Designing a minibinder against a bacterial DNA protection protein

The surface this binder covers is a largely helical patch of the DNA starvation/stationary phase protection protein from a Planctomycetota bacterium. Aromatic and other nonpolar side chains lie there alongside a few charged ones. The binder has 66 residues and rests two helices against the patch. All structures and binding effects described here come from computation, not from measurement.

Target sequence: MRQQPLDQDLAALLADYQVLYMKLRGYHWTVTGPLFFGLHAKFEELYDEAAEKVDALAERLAARGARPPVTLREQLALARLKEDAGQPSANDMVRNVATDLETLNVSLRALEQAATRAGDAATQNLVQGYADGQEKTIWMLRAFLHG

Starting binder sequence: SSSSSEAAEIRAAIAQLQRFARYLERELAELRASGDDNDDDIEEIERFLAFVQREIRMLQRKLAQL

The predicted pose of the binder on its target:
Amino acid sequence: MRQQPLDQDLAALLADYQVLYMKLRGYHWTVTGPLFFGLHAKFEELYDEAAEKVDALAERLAARGARPPVTLREQLALARLKEDAGQPSANDMVRNVATDLETLNVSLRALEQAATRAGDAATQNLVQGYADGQEKTIWMLRAFLHG
Amino acid sequence: SSSSSEAAEIRAAIAQLQRFARYLERELAELRASGDDNDDDIEEIERFLAFVQREIRMLQRKLAQL
Repeated sequence: MRQQPLDQDLAALLADYQVLYMKLRGYHWTVTGPLFFGLHAKFEELYDEAAEKVDALAERLAARGARPPVTLREQLALARLKEDAGQPSANDMVRNVATDLETLNVSLRALEQAATRAGDAATQNLVQGYADGQEKTIWMLRAFLHG
Repeated sequence: SSSSSEAAEIRAAIAQLQRFARYLERELAELRASGDDNDDDIEEIERFLAFVQREIRMLQRKLAQL
């Protein structure tokens, strides 16, 4: 099978969601302060969604005849998102997640366009749905921060 | 003191949540006024607003116990 540019972009997205997944889990474990209960639950909701997206992107790659990246080392090398080894405040955790989702949405919209040009309706529909849902999430997180 | 600092943190969190709730109320009013088929968005915001208001009440109770 030939490696296609679309497959490279799908693999990079998969890796990004894996980094986001772990970042959200870390925030879920470490968030403190009076906003704890709401944010603890919200970070879990978001990492469950990220895990579902990792699985769906891997399955999309397999359906295209491509091998997904299956090791953490591979995924870290492909990811464009950065891990967070720091100790951000609760509001900085939310800000970091919103920023990462914005970064992902740029990549998702670019991939949506590339999938359309390639005639890959399944990839187009998948990433369009992710970008649309994440726009709503980003909007809510930014409103939580700024009102 | 430690109790004074905790109260200040709780008051700041309540203020942030109240500001967020007012924002959600304005967005809800705009969506309802549009007359479009915004039912999914309205329902999502209604659930979120109810959750935020519950958090505010919890923190107000905690503040009253300090």

The binder's first helix runs from target P34 and L35 to target W139, M140, A143 and F144. Its second helix reaches target K136 at one end and target P34, F37 and G38 toward the other. Each step makes one or more swaps in the reference, meaning the best design so far, and is judged against it. Target residues are always marked as such, and all others belong to the binder.

1. What does E44→Q do in the second helix, where the glutamate only grazes target K136? Predicted affinity is lower, and the starting design remains the reference. The glutamine makes the same marginal contact. Since it keeps the size and removes the negative charge, a likely cause is weaker attraction to nearby target lysines, which can act without close contact.

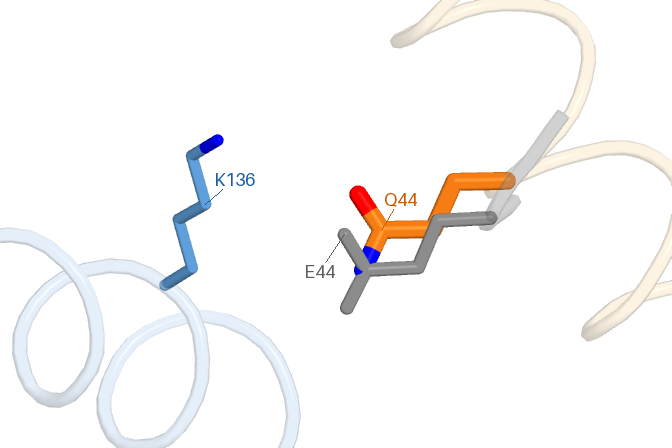
E44→Q beside target K136, with the old side chain in gray, the new one in orange and the target in blue. Only one of the repeated predictions is pictured each time, with dashes for its possible hydrogen bonds; the description keeps to bonds found in a majority of the models.

2. In the first helix, I10 brushes target P34, and R19 lies at the edge of target H146 and G147. How do I10→Y and R19→Q fare together? They reduce predicted binding and are dropped. Y10 now rests against target P34 and Q19 against target G147, so both positions make closer contact. The contacts do not explain the loss, and neither swap can be singled out.

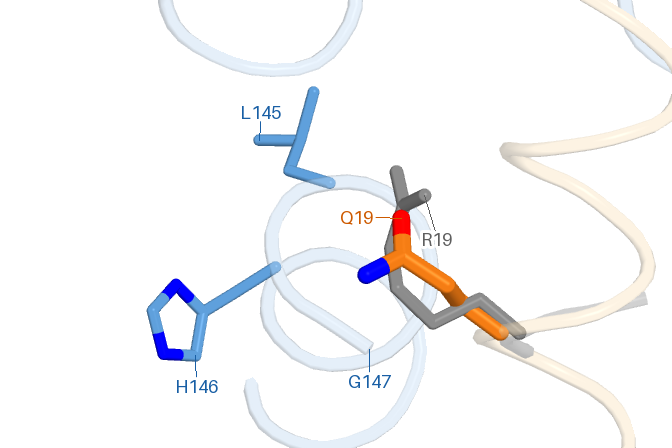
R19→Q near target L145, H146 and G147.

3. What follows from D41→Q, at a second-helix aspartate that forms a salt bridge with target K136? Predicted binding is reduced, so D41 stays. The glutamine hardly reaches the lysine. A neutral amide can accept a hydrogen bond but cannot supply an opposite charge, which suggests that the ion pair is what matters here.

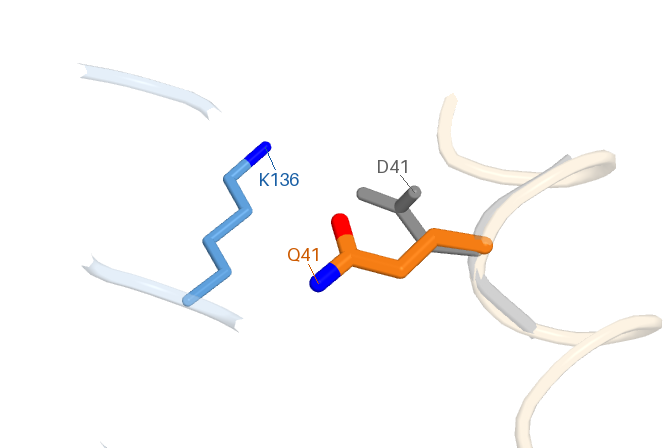
D41→Q beside target K136, with the old binder laid onto the new pose.

4. F48, in the second helix, lies against target M140. How does the design respond to F48→W? Predicted affinity is higher, and this becomes the reference. The tryptophan keeps the contact with target M140 and also reaches target K42, while E55 settles against target G38 and hydrogen-bonds to its backbone. The larger ring probably spans more of the surface, and both methionine and the hydrocarbon stem of lysine make good partners for an aromatic face.

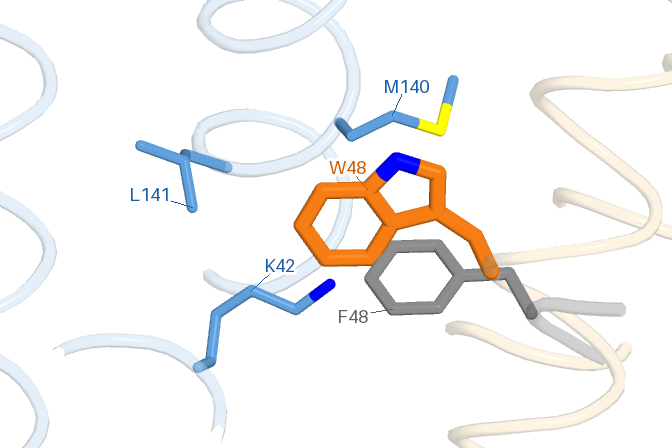
F48→W with target K42, M140 and L141.

5. What happens with D40→S and L59→Q, at opposite ends of the second helix, where D40 skims target K136 and L59 leans on target P34? The pair lowers predicted affinity and is not kept. S40 hydrogen-bonds to target K136, and Q59 stays against target P34 while bonding to its backbone. These bonds may not repay the loss of a negative charge near lysine or of a nonpolar partner for proline, though the two effects cannot be separated.

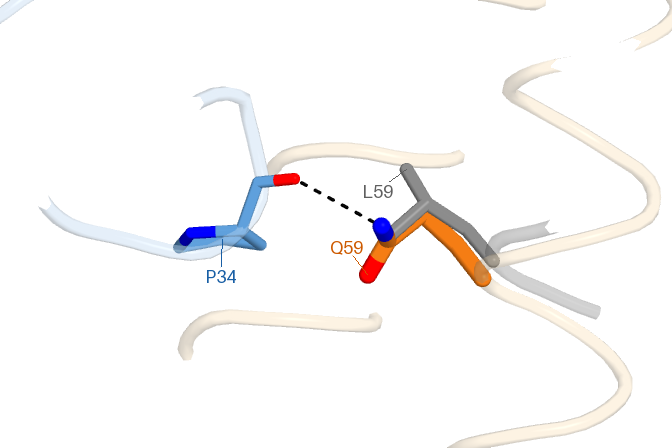
L59→Q beside target P34.

6. R47, in the second helix, has no lasting contact with the target. Does R47→K make a difference? Predicted binding is essentially unchanged, and the reference keeps R47. The lysine does form a salt bridge with target E45. Such a pair may gain little once the costs of displacing water and restraining a flexible side chain are paid.

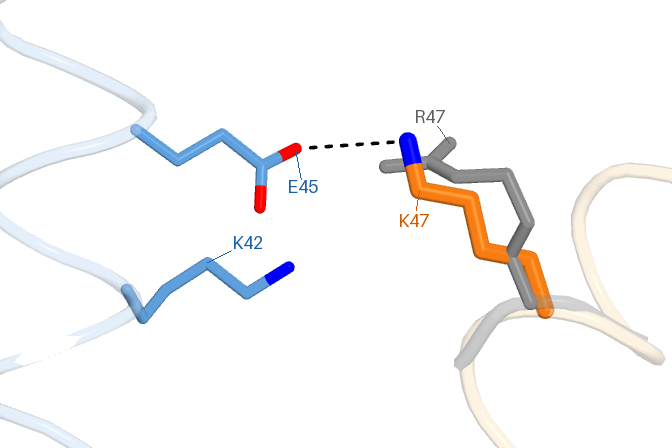
R47→K with target K42 and E45.

7. Along the first helix, A13 sits against target P34 and L35, and L24 against target M140. What comes of A13→V with L24→D? Predicted affinity is far lower, and both swaps are discarded. The binder can no longer be placed reliably, so there are no new contacts to read. Branched valine may crowd a site suited to alanine, or aspartate may bury a charge against nonpolar surface. Both also favor helices less than the residues they replace.

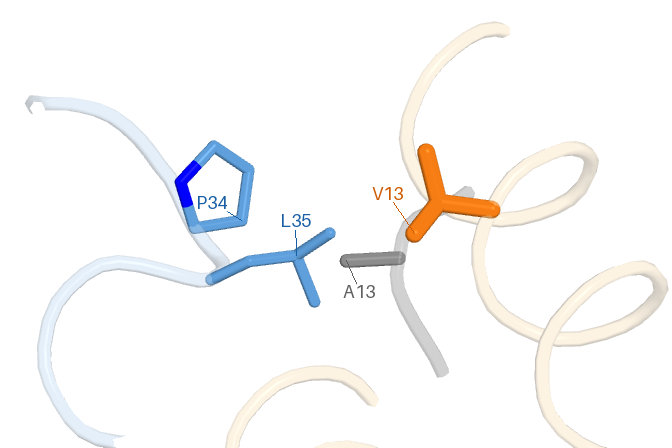
A13→V with target P34 and L35.

8. How do F20→K and E55→Q play out, given that F20 in the first helix contacts target M140, A143 and F144, while E55 in the second bonds to the backbone of target G38? Predicted binding is greatly reduced, leaving the reference as it is. No trustworthy arrangement of the complex emerges. Putting a charge where an aromatic ring meets a hydrophobic patch is a plausible cause, but the swap at 55 may contribute.

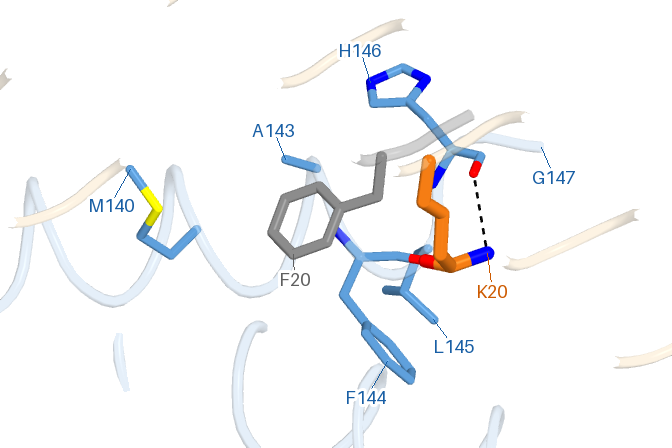
F20→K with target M140, A143, F144 and their neighbors at the chain's end.

9. Y23, in the first helix, hydrogen-bonds to target W139 and lies against target W139, A143 and G147. What is the effect of Y23→H? It gives lower predicted affinity and is set aside. Histidine touches the same residues but lacks the hydrogen bond. One reading is that a polar ring occupies this mostly nonpolar spot without a bond to compensate.

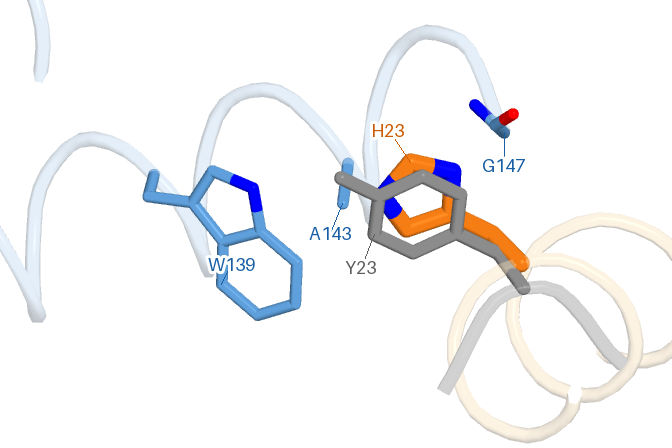
Y23→H with target W139, A143 and G147.

10. And what of Y23→A, which replaces that same tyrosine against target W139, A143 and G147? Predicted binding is improved, and A23 joins W48 in the reference. Alanine touches only target G147. L24 now meets target W139, while I45 loses its contact with that tryptophan and E55 loses its hold on target G38. The tyrosine's hydrogen bond is evidently dispensable. Removing the ring may let the helix settle differently, which histidine would not allow.

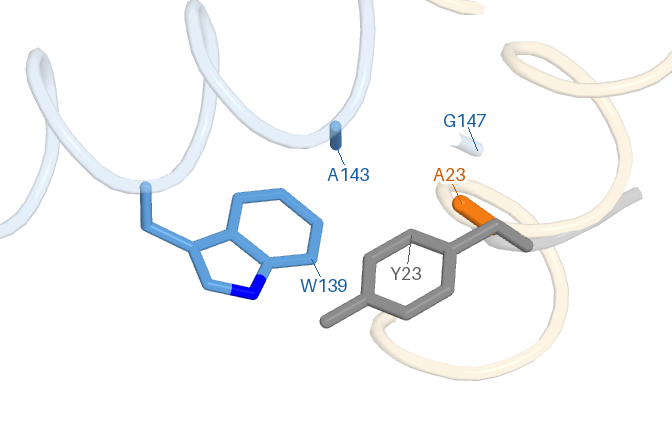
Y23→A with target W139, A143 and G147.

11. F20 still covers target M140, A143 and F144, and R26, farther along the first helix, just reaches target G147. Where do F20→Y and R26→Q lead? Predicted affinity is much lower, so neither is carried forward. Y20 hydrogen-bonds to the backbone of target M140 and stays against target A143 and F144, but both Y20 and L24 lose their packing with the methionine. Q26 makes no persistent contact, and E55 regains its bond to target G38. The added hydroxyl may disturb a close hydrophobic fit, although this step does not isolate it.

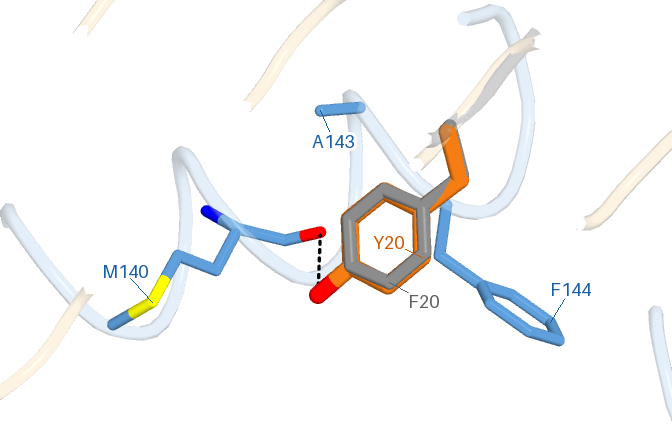
F20→Y with target M140, A143 and F144.

12. What does E55→H bring, with the reference's glutamate only lightly touching target F37 and G38? Predicted binding stays about the same, and E55 is retained. Histidine hydrogen-bonds to the backbone of target P34 and nestles against target L35, F37 and G38. The added contact may be offset by the cost of taking a polar ring out of water.

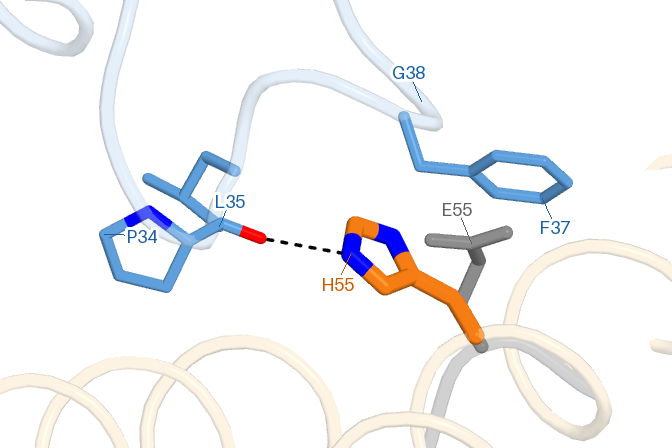
E55→H with target P34, L35, F37 and G38.

13. F51, in the second helix, rests on target G38. How does F51→Y compare? There is no appreciable change in predicted affinity, and the swap is not adopted. Tyrosine rests on the same glycine, and its hydroxyl appears to find neither a partner nor an obstacle.

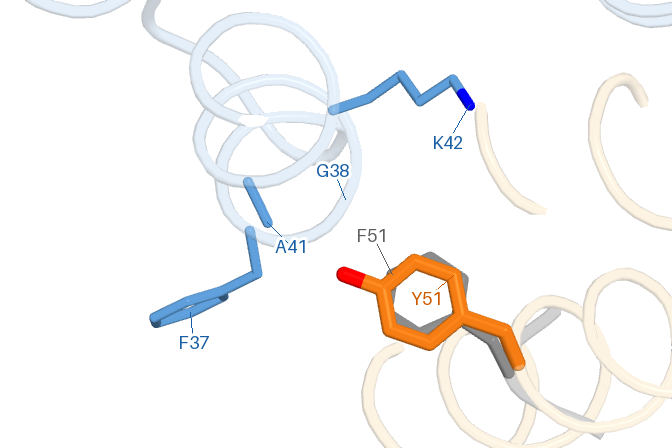
F51→Y with target F37, G38, A41 and K42.

14. What about E55→V, again replacing the glutamate at the fringe of target F37 and G38? This swap reduces predicted binding, and the reference stands. Valine keeps only a faint contact with target G38. Unlike glutamate or histidine, its short, branched side chain cannot hydrogen-bond to the target backbone, which may account for the difference.

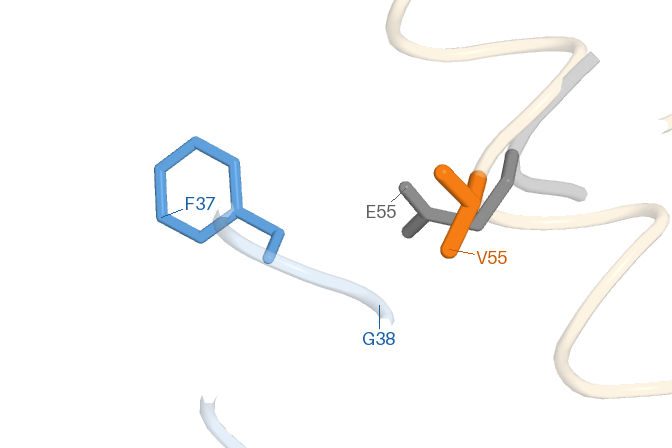
E55→V with target F37 and G38.

15. R61, late in the second helix, makes no regular contact with the target. What results from reversing its charge with R61→E? Predicted binding is effectively unchanged, so R61 remains. The glutamate does not engage the target either, and the position is probably too remote for its charge to matter much.

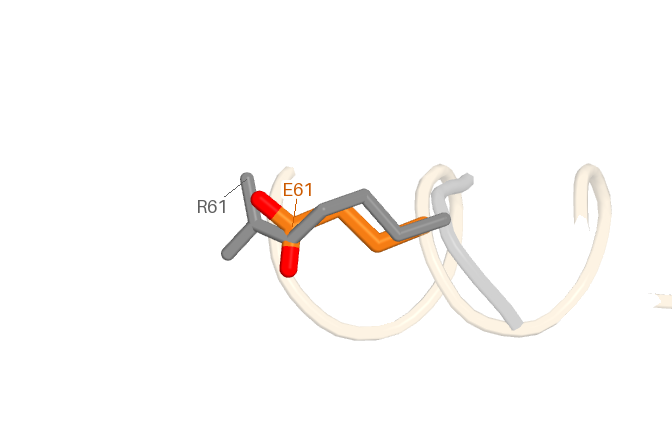
R61→E, with no target residue close enough to be drawn.

16. E30, in the first helix, has no stable target contact, while F51 lies on target G38. What do E30→R and F51→L do together? They improve predicted binding, and both enter the reference. Neither new side chain contacts the target steadily. Elsewhere, Q16 loses its packing with target F144, L24 loses its packing with target M140, and E44 comes near the like charge of target E45. These changes do not explain the gain, and neither swap can take the credit alone.

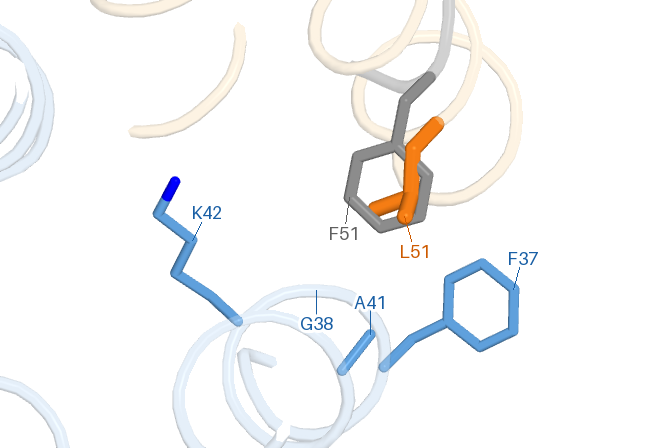
F51→L with target F37, G38, A41 and K42.

The best design overall carries Y23→A, E30→R, F48→W and F51→L. Its predicted affinity is far higher than that of the starting binder, and its interface is modelled with confidence.

Final binder sequence: SSSSSEAAEIRAAIAQLQRFARALERELARLRASGDDNDDDIEEIERWLALVQREIRMLQRKLAQL

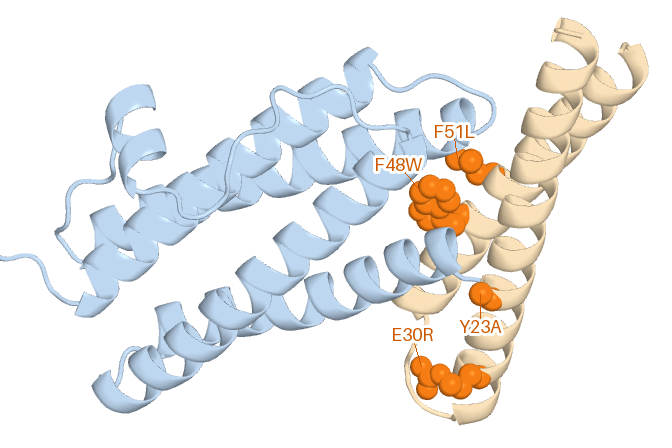
The final complex, with the target in pale blue, the binder in pale orange and side chains that differ from the start as orange spheres.

What does this target want from a binder? The predictions favor nonpolar cover for two patches. Small A13 and the aliphatic L17, M58 and L59 cover target P34, L35 and F37. At the other patch, F20 meets target M140, A143 and F144, L24 and E27 lie against target W139, and W48 stretches from target M140 to target G38 and K42. The preferred size depends on the site: single swaps favor a large tryptophan at 48 but a small alanine at 23.

Around these patches, the predictions favor acidic side chains facing the target's lysines. In the final model, D41 pairs with target K136 and E44 with target K42. Q16 hydrogen-bonds to target N91 and the backbone of target F144. Position 55 suits a polar side chain that can reach the target backbone, as glutamate and histidine do, while 51 need not be aromatic, at least alongside R30.

The predictions argue against neutralizing 41 or 44, and against histidine at 23 or valine at 55. The largest predicted losses come with lysine or tyrosine at 20, and with valine at 13 plus aspartate at 24, though all of these arise in paired swaps. An extra hydrogen bond or salt bridge is not sufficient reason to keep a swap, since several appear here without any gain in predicted binding.